This site on a cyanobacterial NAD(P)H-dependent oxidoreductase poses an awkward chemical problem. A helix crowded with aspartates and glutamates offers a small leucine and alanine patch, near the target's N-terminus and a polar strand. A binder has to cover the hydrophobic part without leaving the surrounding carboxylates stripped of water and unpaired.

Target sequence: MVHILQIDTSPRLEHSHSRMLAREFVEKWSNYHPETQIIHRDLGLNPVPYIDATWVKAKFTPPDQYTPELAETIALSDELIDEFLAAERYVISTSMYNFSIPAVLKSYIDRIVRPRRTFAVDIKGFKGFLAEAKMRIQELATDW

Starting nanobody (VHH): EVQLVESGGGLVQAGGSLRLSCVASGITIDDLVLAWYRQPPGNERDWVATIVRERVYYADSVKGRFTVSRDNAKNTLYLQMNSLEPEDTATYYCWDKLNKIWGQGTLVTVSS

Predicted structure:
Amino acid sequence: MVHILQIDTSPRLEHSHSRMLAREFVEKWSNYHPETQIIHRDLGLNPVPYIDATWVKAKFTPPDQYTPELAETIALSDELIDEFLAAERYVISTSMYNFSIPAVLKSYIDRIVRPRRTFAVDIKGFKGFLAEAKMRIQELATDW
Amino acid sequence: EVQLVESGGGLVQAGGSLRLSCVASGITIDDLVLAWYRQPPGNERDWVATIVRERVYYADSVKGRFTVSRDNAKNTLYLQMNSLEPEDTATYYCWDKLNKIWGQGTLVTVSS
Repeated sequence: MVHILQIDTSPRLEHSHSRMLAREFVEKWSNYHPETQIIHRDLGLNPVPYIDATWVKAKFTPPDQYTPELAETIALSDELIDEFLAAERYVISTSMYNFSIPAVLKSYIDRIVRPRRTFAVDIKGFKGFLAEAKMRIQELATDW
Repeated sequence: EVQLVESGGGLVQAGGSLRLSCVASGITIDDLVLAWYRQPPGNERDWVATIVRERVYYADSVKGRFTVSRDNAKNTLYLQMNSLEPEDTATYYCWDKLNKIWGQGTLVTVSS
């Protein structure tokens, strides 16, 4: 009965423990909630480009002044934000890599944290998003 | 005060069509994350569709039969329901995800 966004980060497919745990969780959830809809965002296979100067310029340019180049880089961010905002629940499969989140997940976060799209963007909201993501993975492991 | 008011529900024969409206007041719908949910009699509330800007996401059970649109000039969200089946019988709700506001619902009954 929910719309889930599943985010995978591992560059490994068949031999990734984080992917296997996420798949098992989603399968069990779907058995109990057969009307569950899954949108899959695979950052391991299709990573989001690192931010660059074009992105920074686009982020601070009013939409009515976009060049085609600025519009294109904003369109990627808009796609990611729309997908994120549409979901009711989130399953984020990630490994601890150098005791932090993977670079591909950070690149994703950099593209979805935007003024006027993710509402009242501030440092506390950004940190809250990261903390919630880690807590959901730990919570799933405990509940099994 | 922000309100969402659904209308357009009623009795329809299987295979028929119906268009629901959700009129917002006290807020513009342009930047909202809006959704349709339905609650079949005696059951839990089910997700139907969500619109974010121009992108619409549909539950598999309604994909191809239902269409969501919005008319910003009328501050109205629509749900066009085609090829209705008895299993579509429910109270349909409009939901503003960001402000956490539900409408009061409109009943759709699909008879065989």

Structures and binding changes alike came from computational prediction, with nothing measured in the lab. Numbering is sequential along each chain rather than following an antibody scheme. Every change was made in the binder, on the best design so far, here called the template.

## Trial 1: Asp30Ser and Lys97Tyr

Versus the starting template, the Asp30Ser/Lys97Tyr variant was predicted to bind far more weakly. Lys97 in CDR3 had hydrogen-bonded to the target backbone at Leu85 and Ala87, while Asp30 in CDR1 had no lasting contact. The variant could not be placed reliably. Losing the lysine's amine is the likelier cause, though the changes were not separated.

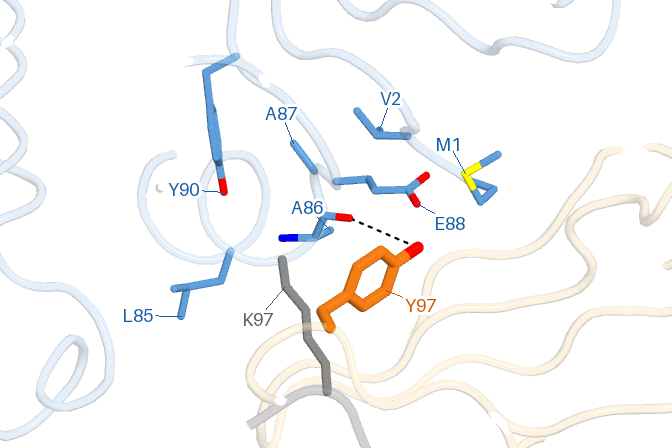
Lys97Tyr, with the old side chain gray, the new one orange, and target residues including Leu85, Ala87 and Glu88 blue. Only one of the repeated predictions is pictured each time, with dashes for its possible hydrogen bonds; the text counts only contacts that most of the models share.

## Trial 2: Val33Ile and Arg53Val

Val33Ile with Arg53Val was strongly unfavorable for predicted binding. Arg53 in CDR2 had formed salt bridges with target Asp78 and Asp82, despite the like charge of target Arg117 nearby, and Val33 in CDR1 had rested against target Leu85. No dependable complex emerged, plausibly because valine has neither the reach nor the charge to pair with those aspartates.

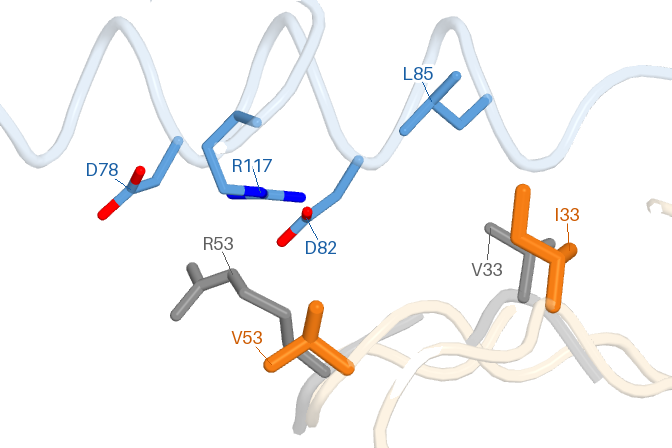
Arg53Val and Val33Ile with target Asp78, Asp82, Leu85 and Arg117.

## Trial 3: Tyr57Thr and Leu98Gln

Judged against the template, the Tyr57Thr/Leu98Gln variant's modelled hold was far looser. Tyr57 in CDR2 had lain against target His3 and Ala86 and hydrogen-bonded to the backbone of Glu83. Leu98 in CDR3 had no regular partner. The new binding mode was uncertain, but threonine is probably too short to span the tyrosine's contacts.

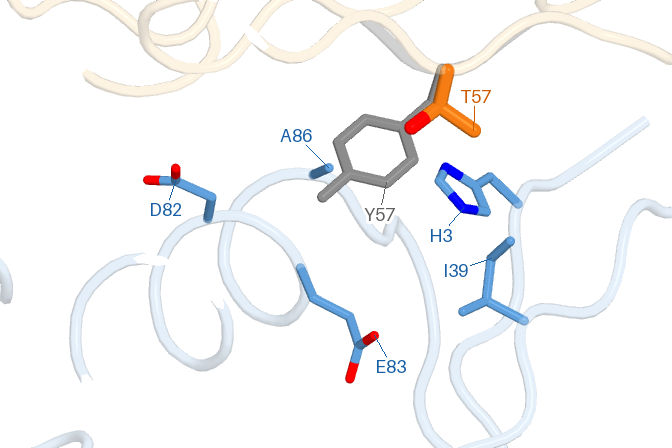
Tyr57Thr, overlaid on the template's pose, with target His3, Glu83 and Ala86.

## Trial 4: Tyr57Glu

What Tyr57Glu did to predicted binding was weaken it greatly. This single change left no convincing pose and showed that position 57 mattered in itself. Glutamate gives up the ring and would put a negative charge near target Asp82 and Glu83, so both lost packing and repulsion may have contributed.

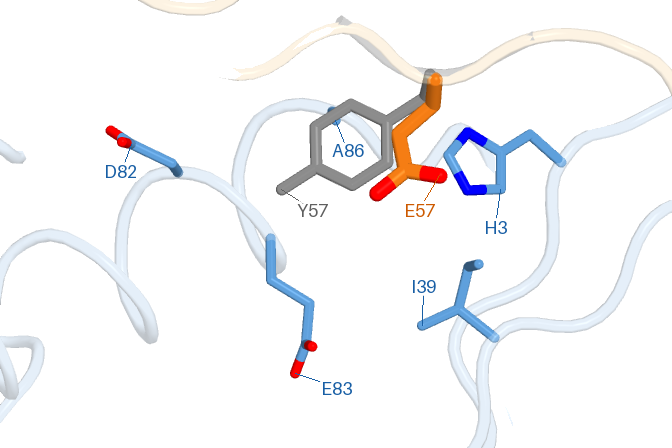
Tyr57Glu, overlaid on the template's pose, with target His3, Asp82 and Glu83.

## Trial 5: Val52Arg

Val52Arg made the binder's computed binding much worse. Val52 in CDR2 had nestled against target Asp82, Leu85 and Ala86, and the variant found no clear placement. A positive charge looks attractive beside an acidic helix, but this position faces the hydrophobic patch, where arginine is probably too bulky and polar.

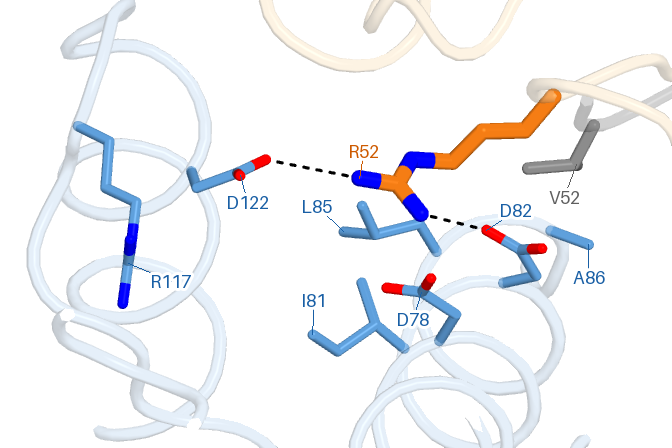
Val52Arg with target residues including Asp82, Leu85 and Ala86.

## Trial 6: Arg55Lys

Arg55Lys brought a plain decline from the template in predicted affinity. Arg55 in CDR2 had lain along target Glu79 and Asp82, forming a salt bridge with the latter. Lysine kept the charge, yet the pose became uncertain, which suggests that arginine's flat guanidinium group and its several hydrogen-bond donors mattered too.

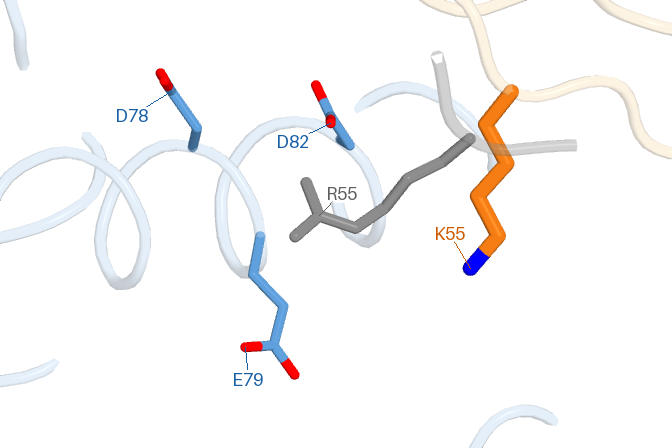
Arg55Lys with target Asp78, Glu79 and Asp82.

## Trial 7: Leu32Gly and Tyr58Pro

The Leu32Gly/Tyr58Pro variant was predicted to bind tighter than the template, and both changes were carried forward. Tyr58 in CDR2 had only grazed target Gln37, whereas Pro58 hydrogen-bonded to it through the backbone. Binder Arg53 also gained packing against target Asp82, and binder Tyr57 against target Glu83. Proline may have steadied CDR2, but an indirect effect from position 32 in CDR1, which had no stable contact before or after, cannot be excluded.

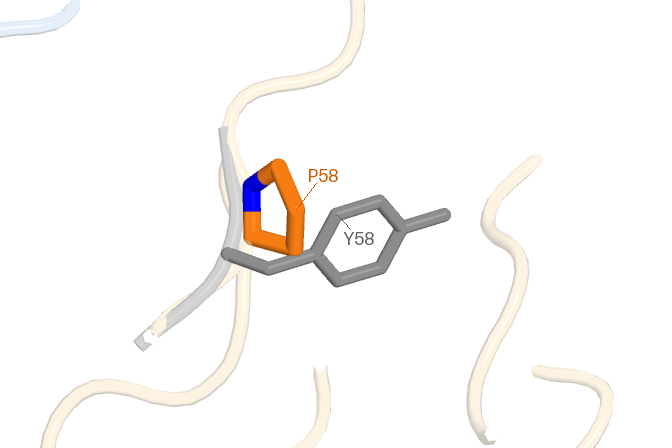
Tyr58Pro, with no target residue close enough to be drawn.

## Trial 8: Val56Ile and Ala59Trp

Val56Ile with Ala59Trp was favorable for modelled binding, and both CDR2 changes joined the template. Ala59 had merely brushed target Met1 and Gln37, while Trp59 pressed against target Met1 and Glu35. Position 56 made no consistent contact in either form. Binder Asp46 also picked up target Met1, and binder Tyr57 lost contact with target Ile39. The indole's larger surface is a reasonable explanation, although it was not tested alone.

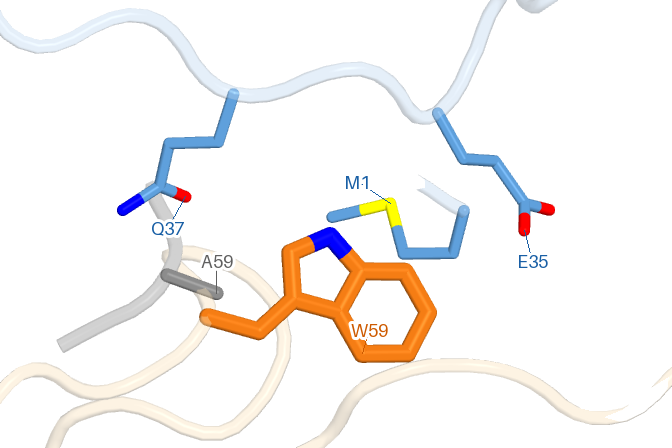
Ala59Trp with target Met1, Glu35 and Gln37.

## Trial 9: Arg53Val and Tyr57Leu

With Arg53Val and Tyr57Leu, the expected hold on the target was much looser than the template's. No trustworthy pose remained. Valine cannot replace the salt bridges to target Asp78 and Asp82, and leucine's side chain cannot hydrogen-bond to the target's Glu83 backbone. Either loss might have been enough.

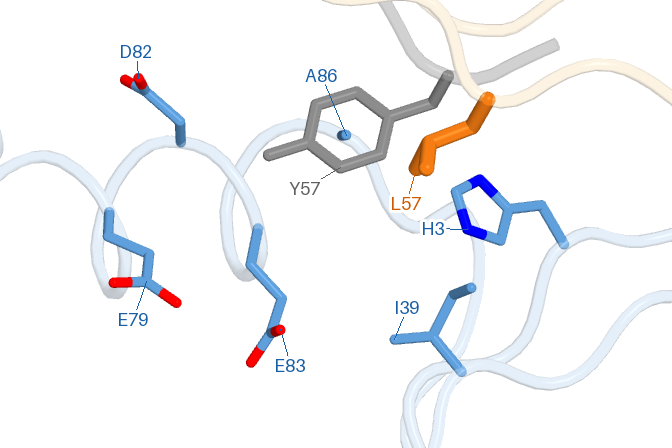
Tyr57Leu, overlaid on the template's pose, with target His3, Asp82, Glu83 and Ala86.

## Trial 10: Arg55Gly and Tyr57Trp

Arg55Gly and Tyr57Trp together sharply weakened predicted binding. Gly55 kept none of the arginine's steady contacts with target Glu79 and Asp82. Trp57 still leaned on target His3, Glu83 and Ala86, but lost the Asp82 contact and the backbone hydrogen bond. Binder Asp60 also stopped packing against target Gln37. Aromatic bulk apparently could not make up for the missing polar interactions.

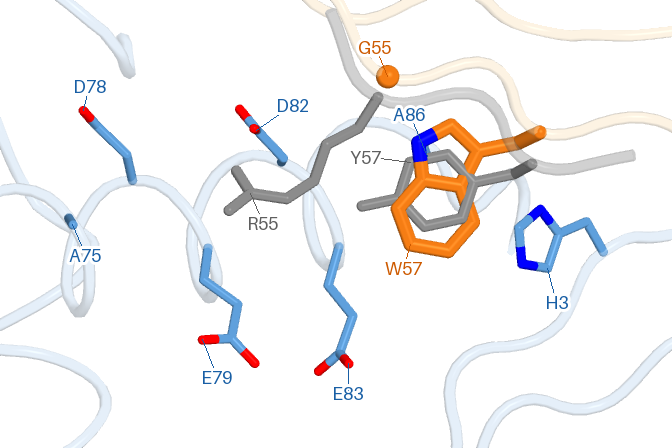
Tyr57Trp and Arg55Gly with target His3, Glu79, Asp82, Glu83 and Ala86.

## Trial 11: Tyr57Asn

In the prediction, Tyr57Asn made the nanobody bind far worse, with no well-defined complex. Asparagine can donate hydrogen bonds, but it is probably too short to reach the target's Glu83 backbone while covering His3 and Ala86 as tyrosine did.

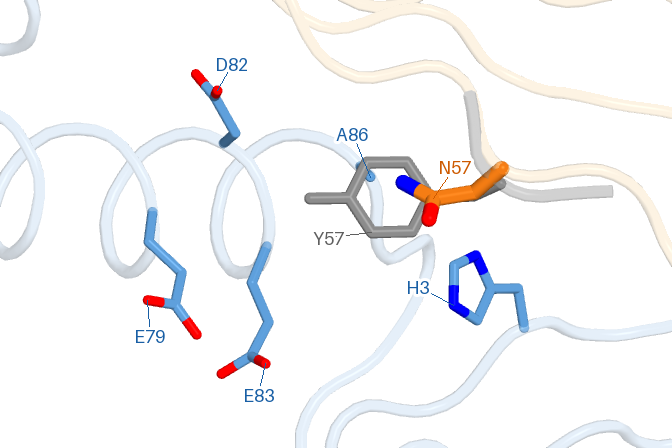
Tyr57Asn, overlaid on the template's pose, with target His3, Glu83 and Ala86.

## Trial 12: Thr50Val and Tyr57Arg

Thr50Val with Tyr57Arg gave a steep decline from the template in computed affinity. Thr50 in CDR2 had touched target Ala86, as had the Tyr57 ring, and the variant's placement was unreliable. Valine is about threonine's size, so suspicion falls more on the missing tyrosine, though this pair cannot settle it.

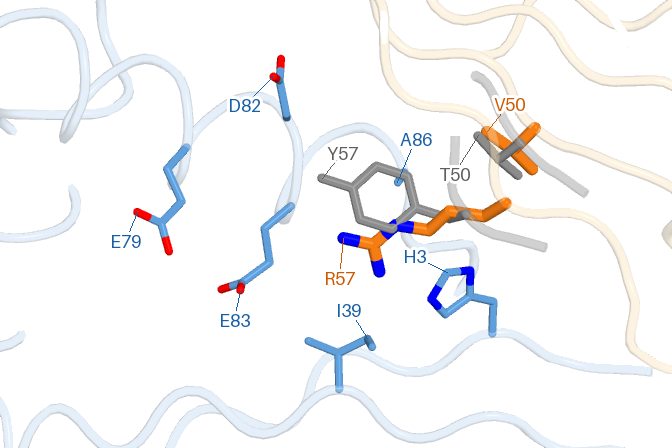
Tyr57Arg and Thr50Val with target His3, Asp82, Glu83 and Ala86.

## Trial 13: Val52His and Arg53Tyr

Next to the template, the Val52His/Arg53Tyr variant was predicted to bind much more weakly. It had no credible pose to inspect. Histidine may have crowded the spot beside target Leu85 and Ala86, while tyrosine removed the charge that had paired with target Asp78 and Asp82.

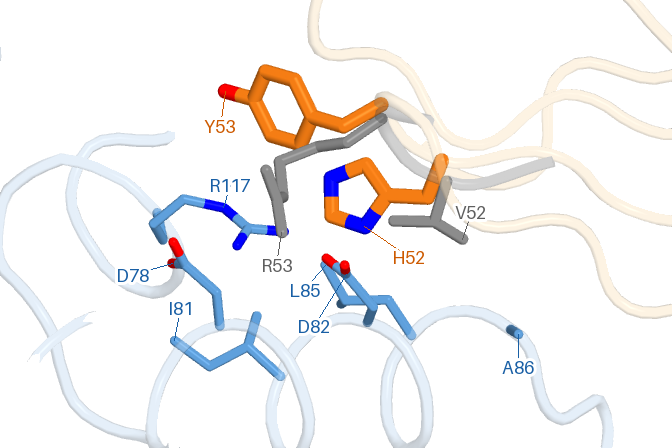
Val52His and Arg53Tyr, overlaid on the template's pose, with target Asp78, Asp82, Leu85 and Ala86.

## Trial 14: Arg55Tyr

The modelled effect of Arg55Tyr was highly unfavorable for binding, and the interface became ill-defined. A neutral ring cannot form the salt bridge to target Asp82. Taken with the lysine result, this suggests that the position needed both arginine's charge and its shape.

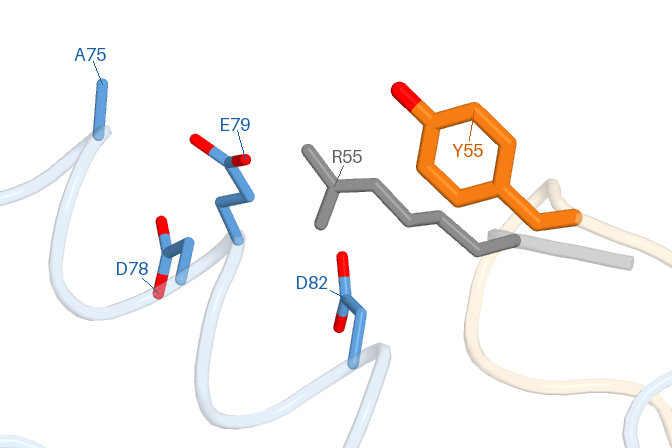
Arg55Tyr with target Ala75, Asp78, Glu79 and Asp82.

## Trial 15: Leu98Asn

Judged against the template, the Leu98Asn variant's predicted hold was far firmer, and the change was kept. Neither leucine nor asparagine had a steady target contact here, so direct contacts do not explain the gain.

The interface shifted elsewhere. Binder Tyr37 traded its hydrogen bond to target Glu88 for one to the Met1 backbone, while binder Val33 and Trp47 gained contact with target Met1 and Val2, respectively. Binder Asp46 lost its contact with target Met1, but also its like-charge approach to target Glu35. A change in CDR3 may have let the target's N-terminus settle differently.

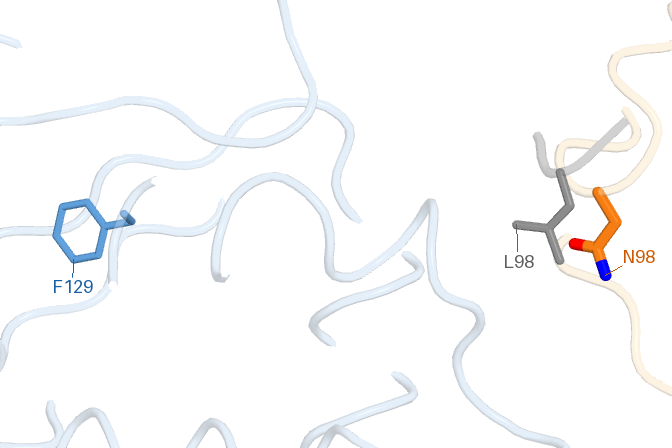
Leu98Asn with target Phe129.

## Trial 16: Arg53Asn and Lys97Phe

Arg53Asn and Lys97Phe greatly weakened computed binding. Lys97 had been lying against target Met1 and hydrogen-bonding to the Leu85 backbone, and Arg53 had still bridged target Asp78 and Asp82. No secure pose was found, plausibly because the pair removed two positive charges facing an acidic surface.

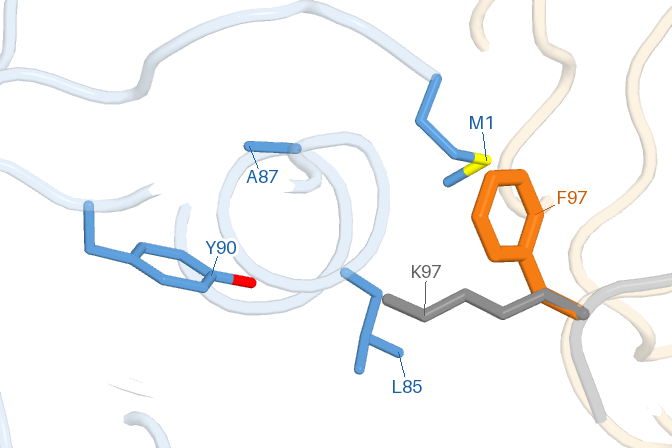
Lys97Phe, overlaid on the template's pose, with target Met1, Leu85, Ala87 and Tyr90.

## Trial 17: Val33Leu and Arg53Trp

Val33Leu with Arg53Trp was predicted to make binding much worse. Val33 had fitted against target Met1 and Leu85, where leucine might be too long, and tryptophan cannot reproduce Arg53's salt bridges. The complex was too uncertain to show which mattered more.

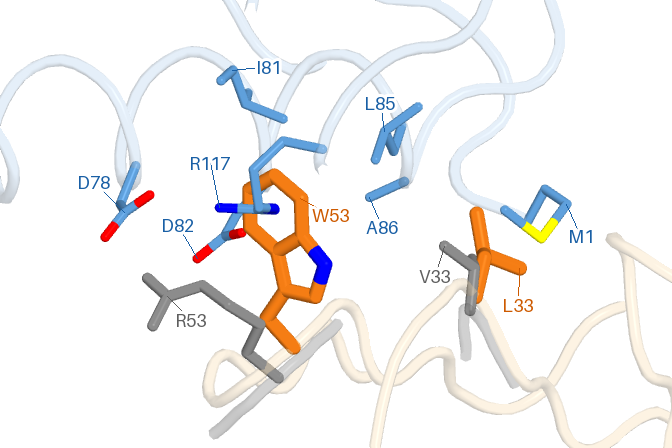
Arg53Trp and Val33Leu, overlaid on the template's pose, with target Met1, Asp78, Asp82 and Leu85.

## Trial 18: Val33Leu and Thr50Ala

Val33Leu with Thr50Ala produced a large decline from the template in expected affinity. Both original residues had touched target Met1, with Val33 also meeting target Leu85 and Thr50 target Ala86. The pose became unreliable even though every charged residue remained, which suggests that this patch demands a close steric fit.

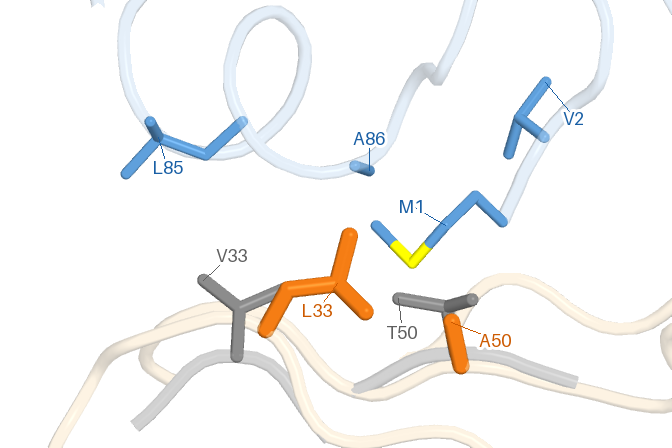
Val33Leu and Thr50Ala, overlaid on the template's pose, with target Met1, Val2, Leu85 and Ala86.

## What the predictions favor

The best design came from trial 15 and carried Leu32Gly, Val56Ile, Tyr58Pro, Ala59Trp and Leu98Asn. It was predicted to bind far better than the start, with a confidently modelled interface.

Final sequence: EVQLVESGGGLVQAGGSLRLSCVASGITIDDGVLAWYRQPPGNERDWVATIVRERIYPWDSVKGRFTVSRDNAKNTLYLQMNSLEPEDTATYYCWDKNNKIWGQGTLVTVSS

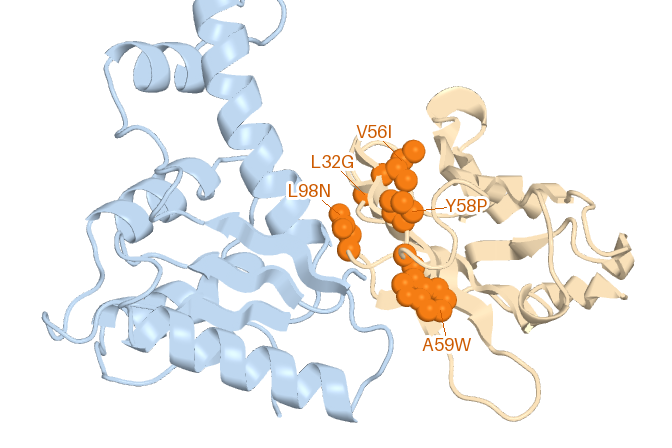
The final complex, with the target pale blue, the binder pale orange, and side chains that differ from the start as orange spheres.

The predictions favor an interface carried by CDR2. Arginines at binder positions 53 and 55 pair with the helix's aspartates, and Tyr57 combines ring packing with a hydrogen bond to the target backbone. Compact side chains at 33, 50 and 52 cover target Leu85 and Ala86, and Lys97 bonds to the backbone beside them, although 33, 50, 53 and 97 were only changed in pairs.

The room for predicted improvement lay around that core: Pro58 and Trp59 toward target Gln37 and Glu35, each introduced with a companion change, and Asn98, which apparently acted indirectly. In the final model, framework Tyr37 and Trp47 held the target's N-terminus.

The predictions argue against replacing either arginine (even with lysine at 55), substituting Tyr57, or putting bulky or charged side chains over the small hydrophobic patch.